# Fitting a minibinder to a surface of mixed charges

How do you grip a surface where acidic and basic side chains mingle with a few greasy ones? Charged groups cost energy to pull out of water, and a side chain that attracts one neighbour may repel the next. That is the problem posed by this site on a DUF1318 domain-containing protein from Pseudomonas.

The target sequence: MNTTRLILPLLASLAGEATAHAENLDQTEARTRIGQVLTCKRTVSPEQFDALVKAAKGQATVQASELSDAEYSLPQPVDVYGKPITQLTAHAASDGEGDFNEFSGVFKGQRVEDIARLSGIGKDDLGHYTQAVGNHDLSLRDESGSTYIACTQDKRSAQ

The starting 82-residue minibinder: QLKVKKYSARLVTAFDGTRYLEISVPKKDLLPGAENLTVDDIREIISKHELLKKENFELDDDPDKIKKMPGNKYRVKYTPLN

Structure prediction before any mutation:
């Protein structure tokens, strides 16, 4: 017999319905997989990425919409190139407009040159930090003293 | 003629509150000349976009205001119209 009143002292703070489907994937493994996505080493759908974030006990801070990306925060950082990331973004291309998704994270207060050195990502002919990883594009950009890492994943490779 | 084969568009708000239209293009979908997208190119993208063509907003049409971003992204400031 399981009711909200009977559960509140014991279960309301420990689990939500959204996390039950990801209980076979522990939080540490979920963070590892998120790092693989951000570095183009793991291909996911936006729905799979959302599930990884939920398994890592992350929370959506902005819900995805037709013209806006989902934004997430993590209670525990993902380690990428030895540096922490707690803020993530997921972009799902609309049907008929593009055949790619994009997943990104923020290295707060880290200079792009330092992350480029740690990652080995070099500059292209336009001076941008970009790298092809299989069918995906890995990039770094500076914004307001922080570095954003993004993996643009071509959905055509999943066909 | 549109200089990109495939793209996505999103509306973003920077930390200072500035509103941008951001166009993202995978590297394999760039055509010759895409490195120099103009405001007119962006207006053509909007006119063919099922959601953006319905939005009532004004782009900053100063060509010096198009910000080319790493990862083949372009930002243009926009202002919603009432």
């Amino acid at each position: 017999m399981n009711t909200t009143r009977l559960i509140l002292p014991l279960l309301a703070s420990l689990a939500g319905e959204a996390t039950a489907h990801a209980e076979n994937l522990d939080q540490t493994e979920a963070r590892t997989r998120i790092g693989q996505v951000l570095t183009c080493k793991r291909t996911v759908s936006p729905e799979q990425f959302d599930a990884l974030v939920k398994a890592a006990k992350g929370q959506a801070t902005v819900q995805a919409s037709e013209l806006s990306d989902a934004e997430y925060s993590l209670p525990q950082p993902v380690d990428v190139y030895g540096k922490p990331i707690t803020q993530l973004t997921a972009h799902a291309a609309s049907d008929g407009e593009g055949d790619f998704n994009e997943f990104s994270g923020v290295f707060k207060g880290q200079r792009v040159e330092d992350i480029a050195r740690l990652s080995g990502i070099g500059k292209d002919d336009l001076g941008h930090y970009t790298q092809a990883v299989g069918n995906h594009d890995l990039s770094l950009r500076d914004e307001s003293g922080s570095t954003y890492i993004a993996c643009t994943q071509d959905k055509r490779s999943a066909q | 003629q549109l200089k990109v084969k495939k793209y996505s568009a999103r509306l973003v708000t920077a930390f200072d509150g500035t509103r941008y239209l951001e166009i993202s293009v995978p590297k394999k979908d760039l055509l010759p000349g895409a490195e120099n997208l103009t405001v007119d190119d962006i207006r053509e993208i909007i006119s063919k976009h099922e959601l953006l063509k319905k939005e009532n907003f004004e782009l900053d049409d100063d060509p010096d205001k198009i910000k080319k971003m790493p990862g083949n992204k372009y930002r243009v400031k926009y202002t919603p119209l009432n």

Each candidate makes one or two substitutions in the incumbent, the best binder so far. All structures and binding changes here are computational predictions, not observations.

## 1. A9N

Is A9N a gain, a loss or neutral for binding? A predicted loss. The binder's A9, in the first strand, only grazes target L67 and H91, and the candidate has no reliable bound structure. Such faint contacts do not explain the result.

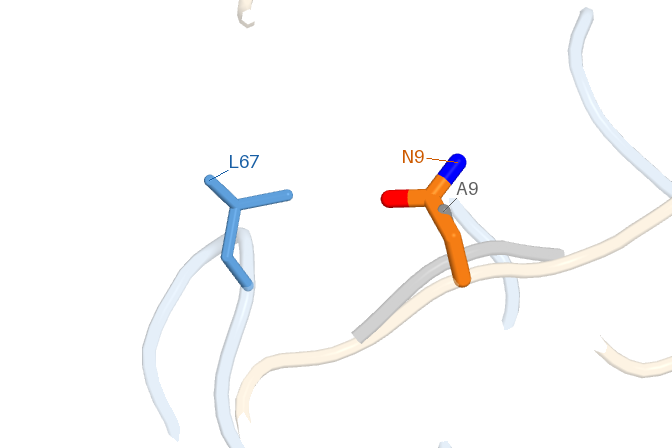
A9N overlaid on the incumbent's pose near target L67, with the old side chain gray, the new one orange and target residues blue. Only one of the repeated predictions is pictured each time, with dashes for its possible hydrogen bonds; the text follows the consensus of the predictions, so the two can differ.

## 2. K68F

In what direction, if any, does K68F move binding? Sharply upward in the prediction, making this the incumbent. In the binder's fourth strand, K68 rests against target H128. Phenylalanine keeps that contact, reaches target L126 and adds a backbone hydrogen bond to the histidine. An aromatic ring probably suits this patch better than a flexible, charged chain, though contacts also shift elsewhere.

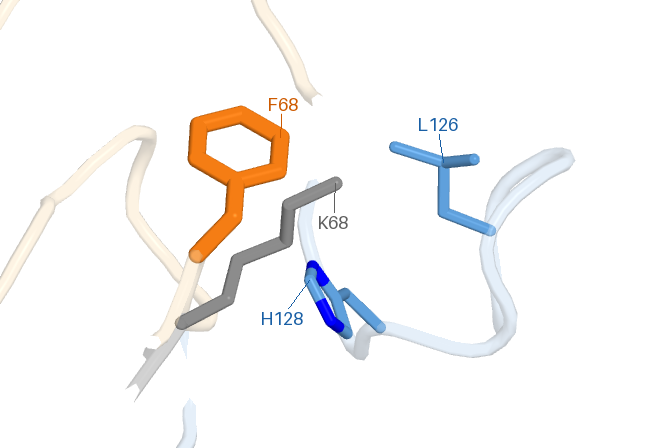
K68F beside target L126 and H128.

## 3. D29V and L52M

If we swap in D29V and L52M, does the binder hold on any differently? Yes, its modelled hold is far weaker. Both are loop positions: D29 forms a salt bridge with target R156, and L52 touches target L67. Valine cannot keep that bridge, but with no dependable pose, neither substitution can be singled out.

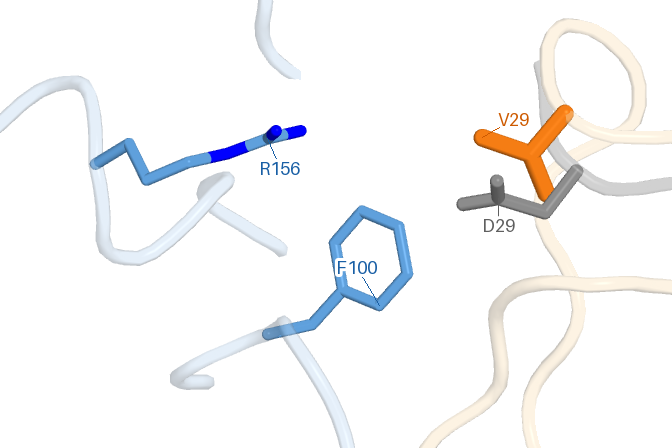
D29V with target F100 and R156.

## 4. L51E and M69R

What is the expected effect of L51E with M69R? Binding is expected to fall steeply, and the binder's placement becomes uncertain. Its loop residue L51 lies against target E66 and L67, while M69, in the fourth strand, brushes target H128 and R141. Each substitution could bring like charges together.

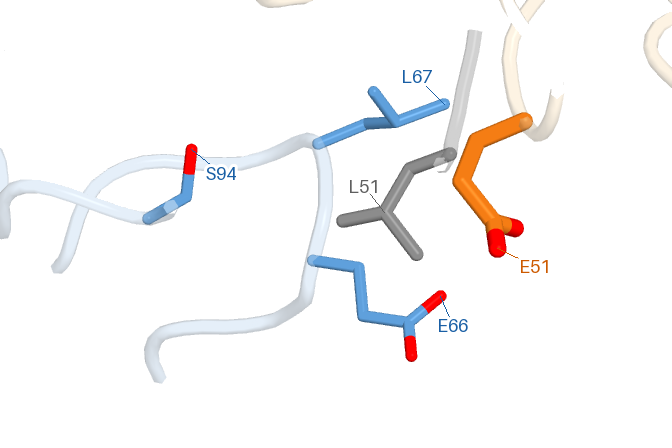
L51E with target E66, L67 and S94.

## 5. D29E and L51R

Do D29E and L51R add up to a gain, a loss or neither? A computed loss. Arginine keeps the leucine's contacts and adds a salt bridge to target E66. Glutamate, although charged like aspartate, loses the bridge to target R156 and finds no steady partner. Side-chain length may therefore matter at binder position 29.

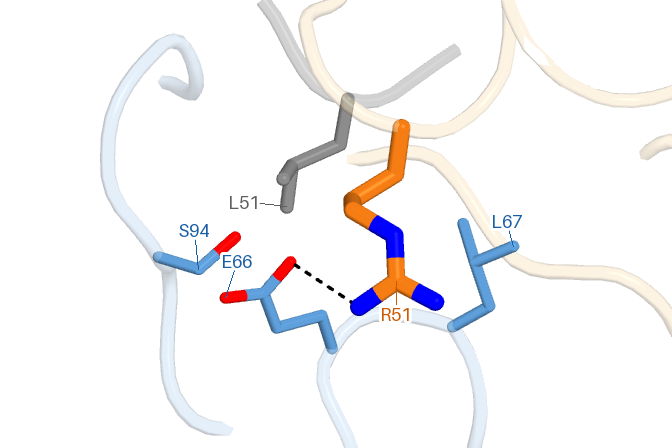
L51R with target E66, L67 and S94.

## 6. K28D and L51K

Which way do K28D and L51K move binding? Far downward, the prediction says, with no trustworthy pose. The binder's loop residue K28 pairs with target D154, so aspartate could turn attraction into repulsion. L51K also puts a charge where leucine meets target L67.

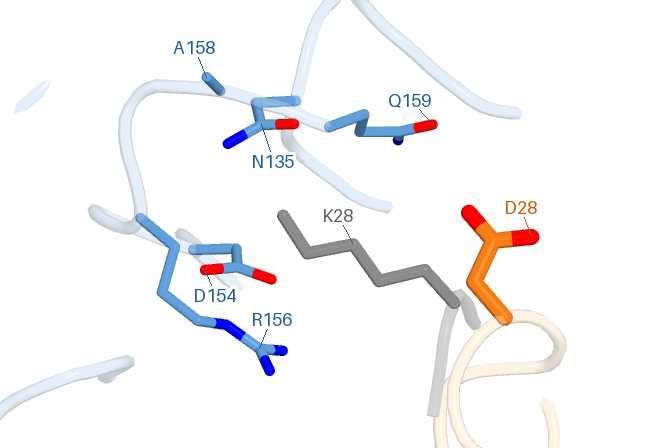
K28D overlaid on the incumbent's pose near target D154 and R156.

## 7. L11P

Does the binder grip differently with L11P? Yes, it is predicted to lose much of its grip, and its position is unresolved. In the first strand, L11 both nestles against target L67 and shares a backbone hydrogen bond with it. Proline lacks an amide hydrogen and constrains the backbone, which probably disrupts this pairing.

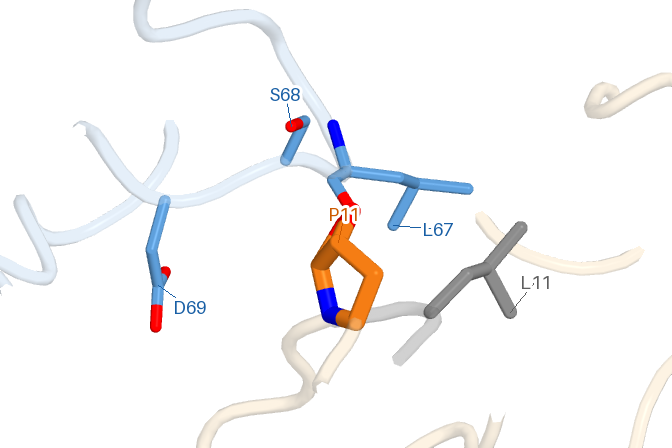
L11P with target L67, S68 and D69.

## 8. P26D and R75L

What should we expect from P26D with R75L? Much weaker predicted binding, without a settled pose. The binder's loop residue P26 sits against target F100, and R75, in the fifth strand, bridges to target E143. Aspartate is likely a poor partner for the ring, and leucine cannot form a salt bridge.

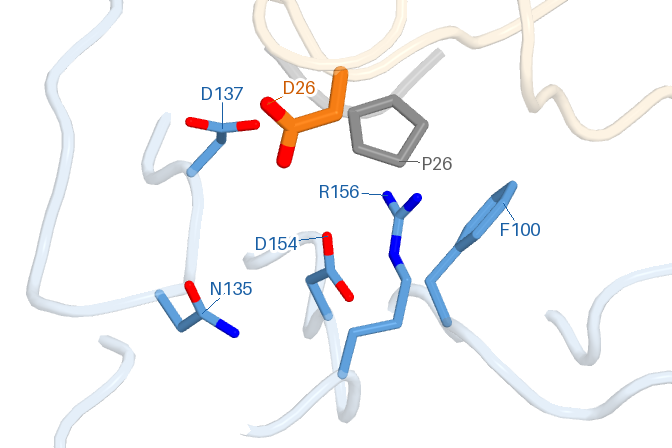
P26D overlaid on the incumbent's pose near target F100, D137 and D154.

## 9. P26K and P70K

Gain, loss or neutral for P26K with P70K? A large computed loss, with no convincing docked arrangement. These loop prolines supply compact nonpolar surfaces, P26 to target F100 and P70 to target H128 and R141. Lysines may fit poorly, loosen the loops or, at position 70, repel the target arginine.

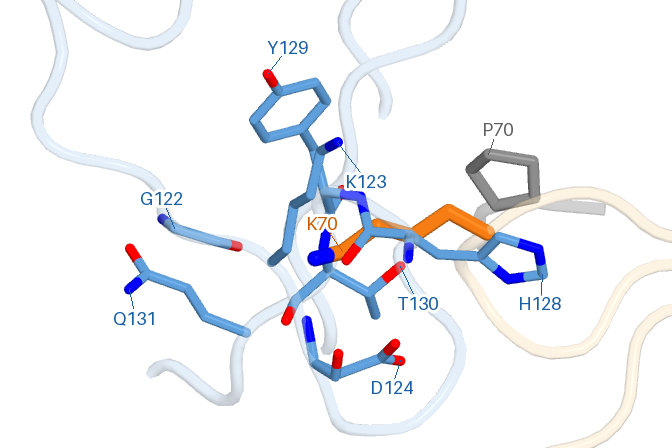
P70K overlaid on the incumbent's pose near target D124, H128 and Y129.

## 10. K6I and Y7D

Where do K6I and Y7D take binding? Steeply downward in the model, which cannot place the binder reliably. Its loop residue K6 forms salt bridges with target D95, E97 and D99, while Y7 skims target D95 and F100. Removing a positive charge and adding a negative one plausibly works against this acidic loop.

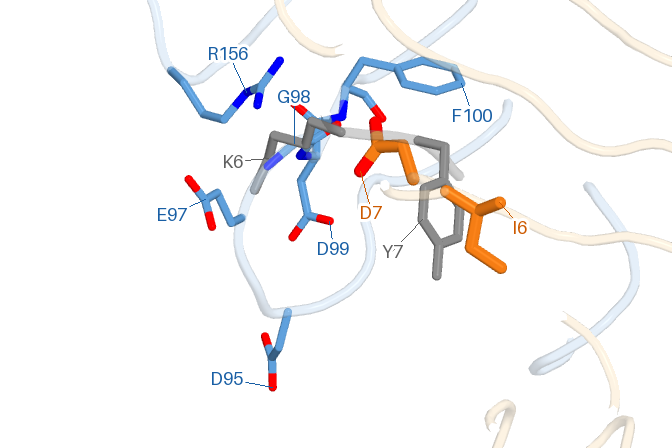
K6I and Y7D with target D95, E97, D99 and F100.

## 11. P70V and K73Y

With P70V and K73Y swapped in, does the hold change? Yes, it is predicted to weaken. Valine retains the proline's contacts. In the fifth strand, tyrosine trades the lysine's salt bridge to target E102 for packing and a hydrogen bond with target R141. The binder's F68 also loses its backbone hydrogen bond, so the new contacts may not repay what is lost.

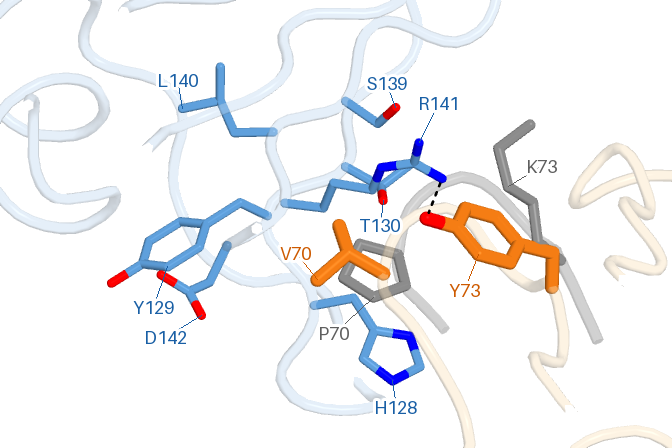
P70V and K73Y with target H128, S139 and R141.

## 12. L11R and K28E

How are L11R and K28E expected to affect binding? They are expected to diminish it greatly, leaving no clear pose. Arginine brings charge to a nonpolar contact with target L67, and glutamate reverses the charge facing target D154. Either could be responsible.

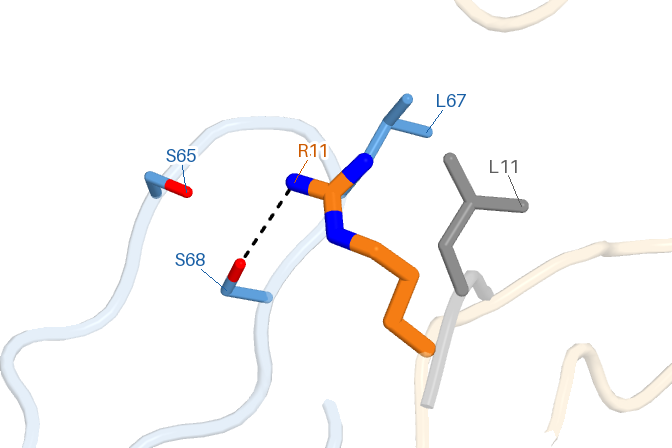
L11R with target S65, L67 and S68.

## 13. L51V and P70A

Is L51V with P70A a gain, a loss or neutral? A large predicted gain, and both join F68 in the incumbent. Valine still meets target E66 and L67, while alanine keeps target H128 but releases R141. Elsewhere, the binder's R10 gains contacts with target L67, S68 and the A92 backbone, as binder S8 loses some packing. Smaller side chains may let the binder settle differently, but neither substitution is tested alone.

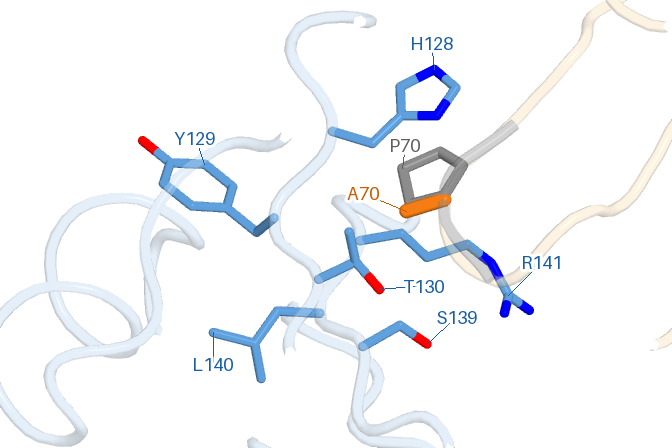
P70A with target H128 and R141.

## 14. S8Y and F15L

In what direction do S8Y and F15L shift binding? Strongly downward, as modelled. In the first strand, tyrosine lies against target A93 and F100 but loses the serine's hydrogen bond to target H91. At loop position 15, leucine exchanges packing against target V106, E143 and S144 for contact with Y148 and a backbone hydrogen bond to E143. Either trade could be costly.

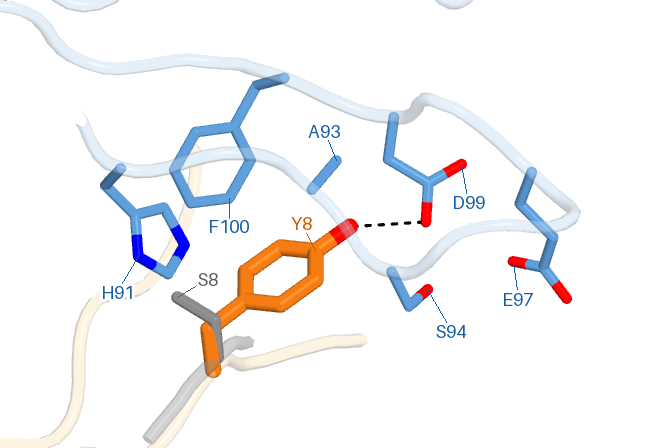
S8Y with target H91, A93 and F100.

## 15. D29A

Does D29A alter how the binder holds on? Yes, its computed hold is much weaker. Alanine gives up the salt bridge to target R156 and scarcely reaches target F100, while the binder's R10 loses its recently gained contacts. This single substitution is the clearest evidence that the aspartate matters, probably through its bridge.

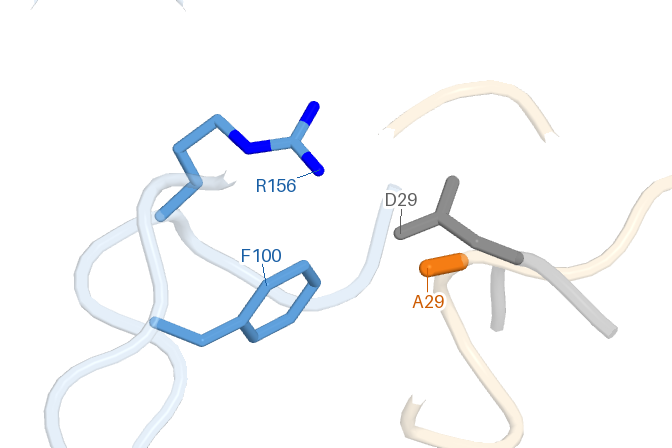
D29A with target F100 and R156.

## 16. A9P and K28R

What is the expected effect of A9P with K28R? Binding is expected to improve, and both enter the incumbent. By now the binder's K28 touches target D154 and R156 without a salt bridge. Arginine restores the bridge to target D154 and hydrogen-bonds to the backbone of target S157. Proline loses the alanine's backbone hydrogen bond to target E97, but binder Y7 gains one there. Arginine's reach is a plausible explanation, though the credit belongs to the pair.

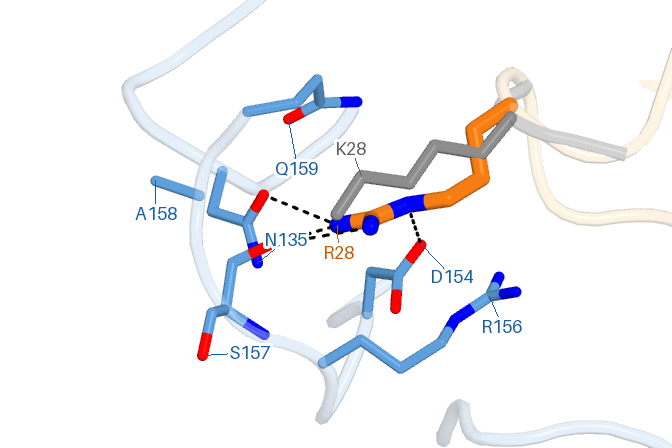
K28R with target D154, R156 and S157.

## 17. S8A and L11I

Do S8A and L11I count as a gain, a loss or neutral? A large predicted loss. Isoleucine preserves the packing and backbone hydrogen bond with target L67. Alanine, lacking serine's hydroxyl, loses hydrogen bonds to target H91 and E97, along with contact with F100. That makes S8A the likelier cause, without clearing L11I.

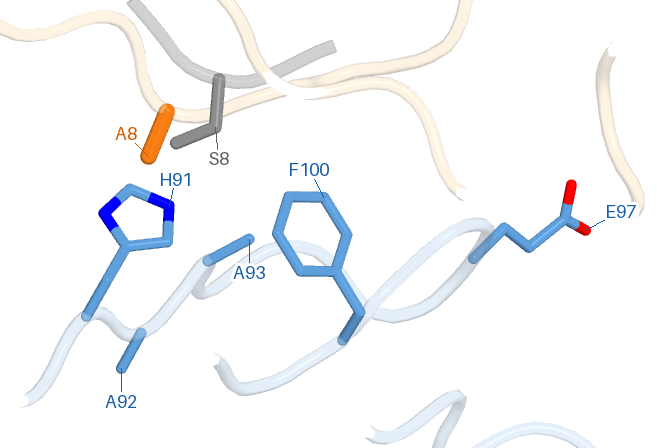
S8A with target H91, E97 and F100.

## What this target wants from a binder

The best design is candidate 16, which carries A9P, K28R, L51V, K68F and P70A. It is predicted to bind far better than the start, with a confidently modelled interface.

Its sequence: QLKVKKYSPRLVTAFDGTRYLEISVPKRDLLPGAENLTVDDIREIISKHEVLKKENFELDDDPDKIKFMAGNKYRVKYTPLN

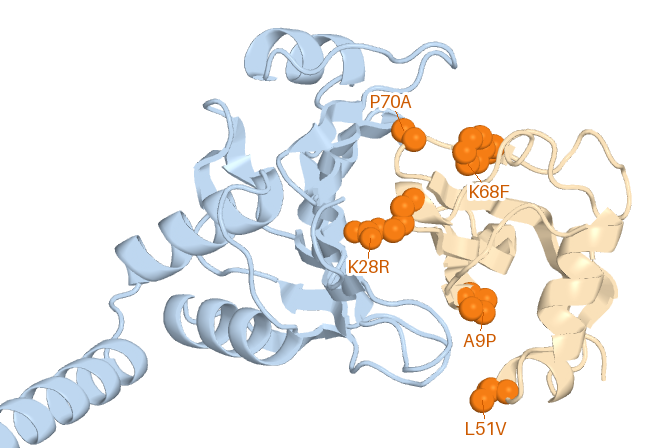
The whole final complex, with the target pale blue, the binder pale orange and side chains that differ from the start as orange spheres.

The predictions favor uncharged packing at the target's nonpolar footholds. The best-isolated gain is an aromatic ring at binder position 68, against target L126 and H128. Compact residues at binder positions 51 and 70, valine and alanine, are favored together. The binder also keeps P26 against target F100, and L11 with its backbone paired to target L67.

Around these, the predictions favor closely matched polar partners: a small hydroxyl at binder position 8 for target H91 and E97, aspartate at 29 for target R156, and positive charges at 6 and 28 for target D99 and D154. The binder's R10, never varied, also bridges to target D69 and E97.

They disfavor proline at binder position 11, replacing D29, acids at 28, and charges at 26, 51 or 70. Only the first two warnings rest on single substitutions, so the others are more tentative.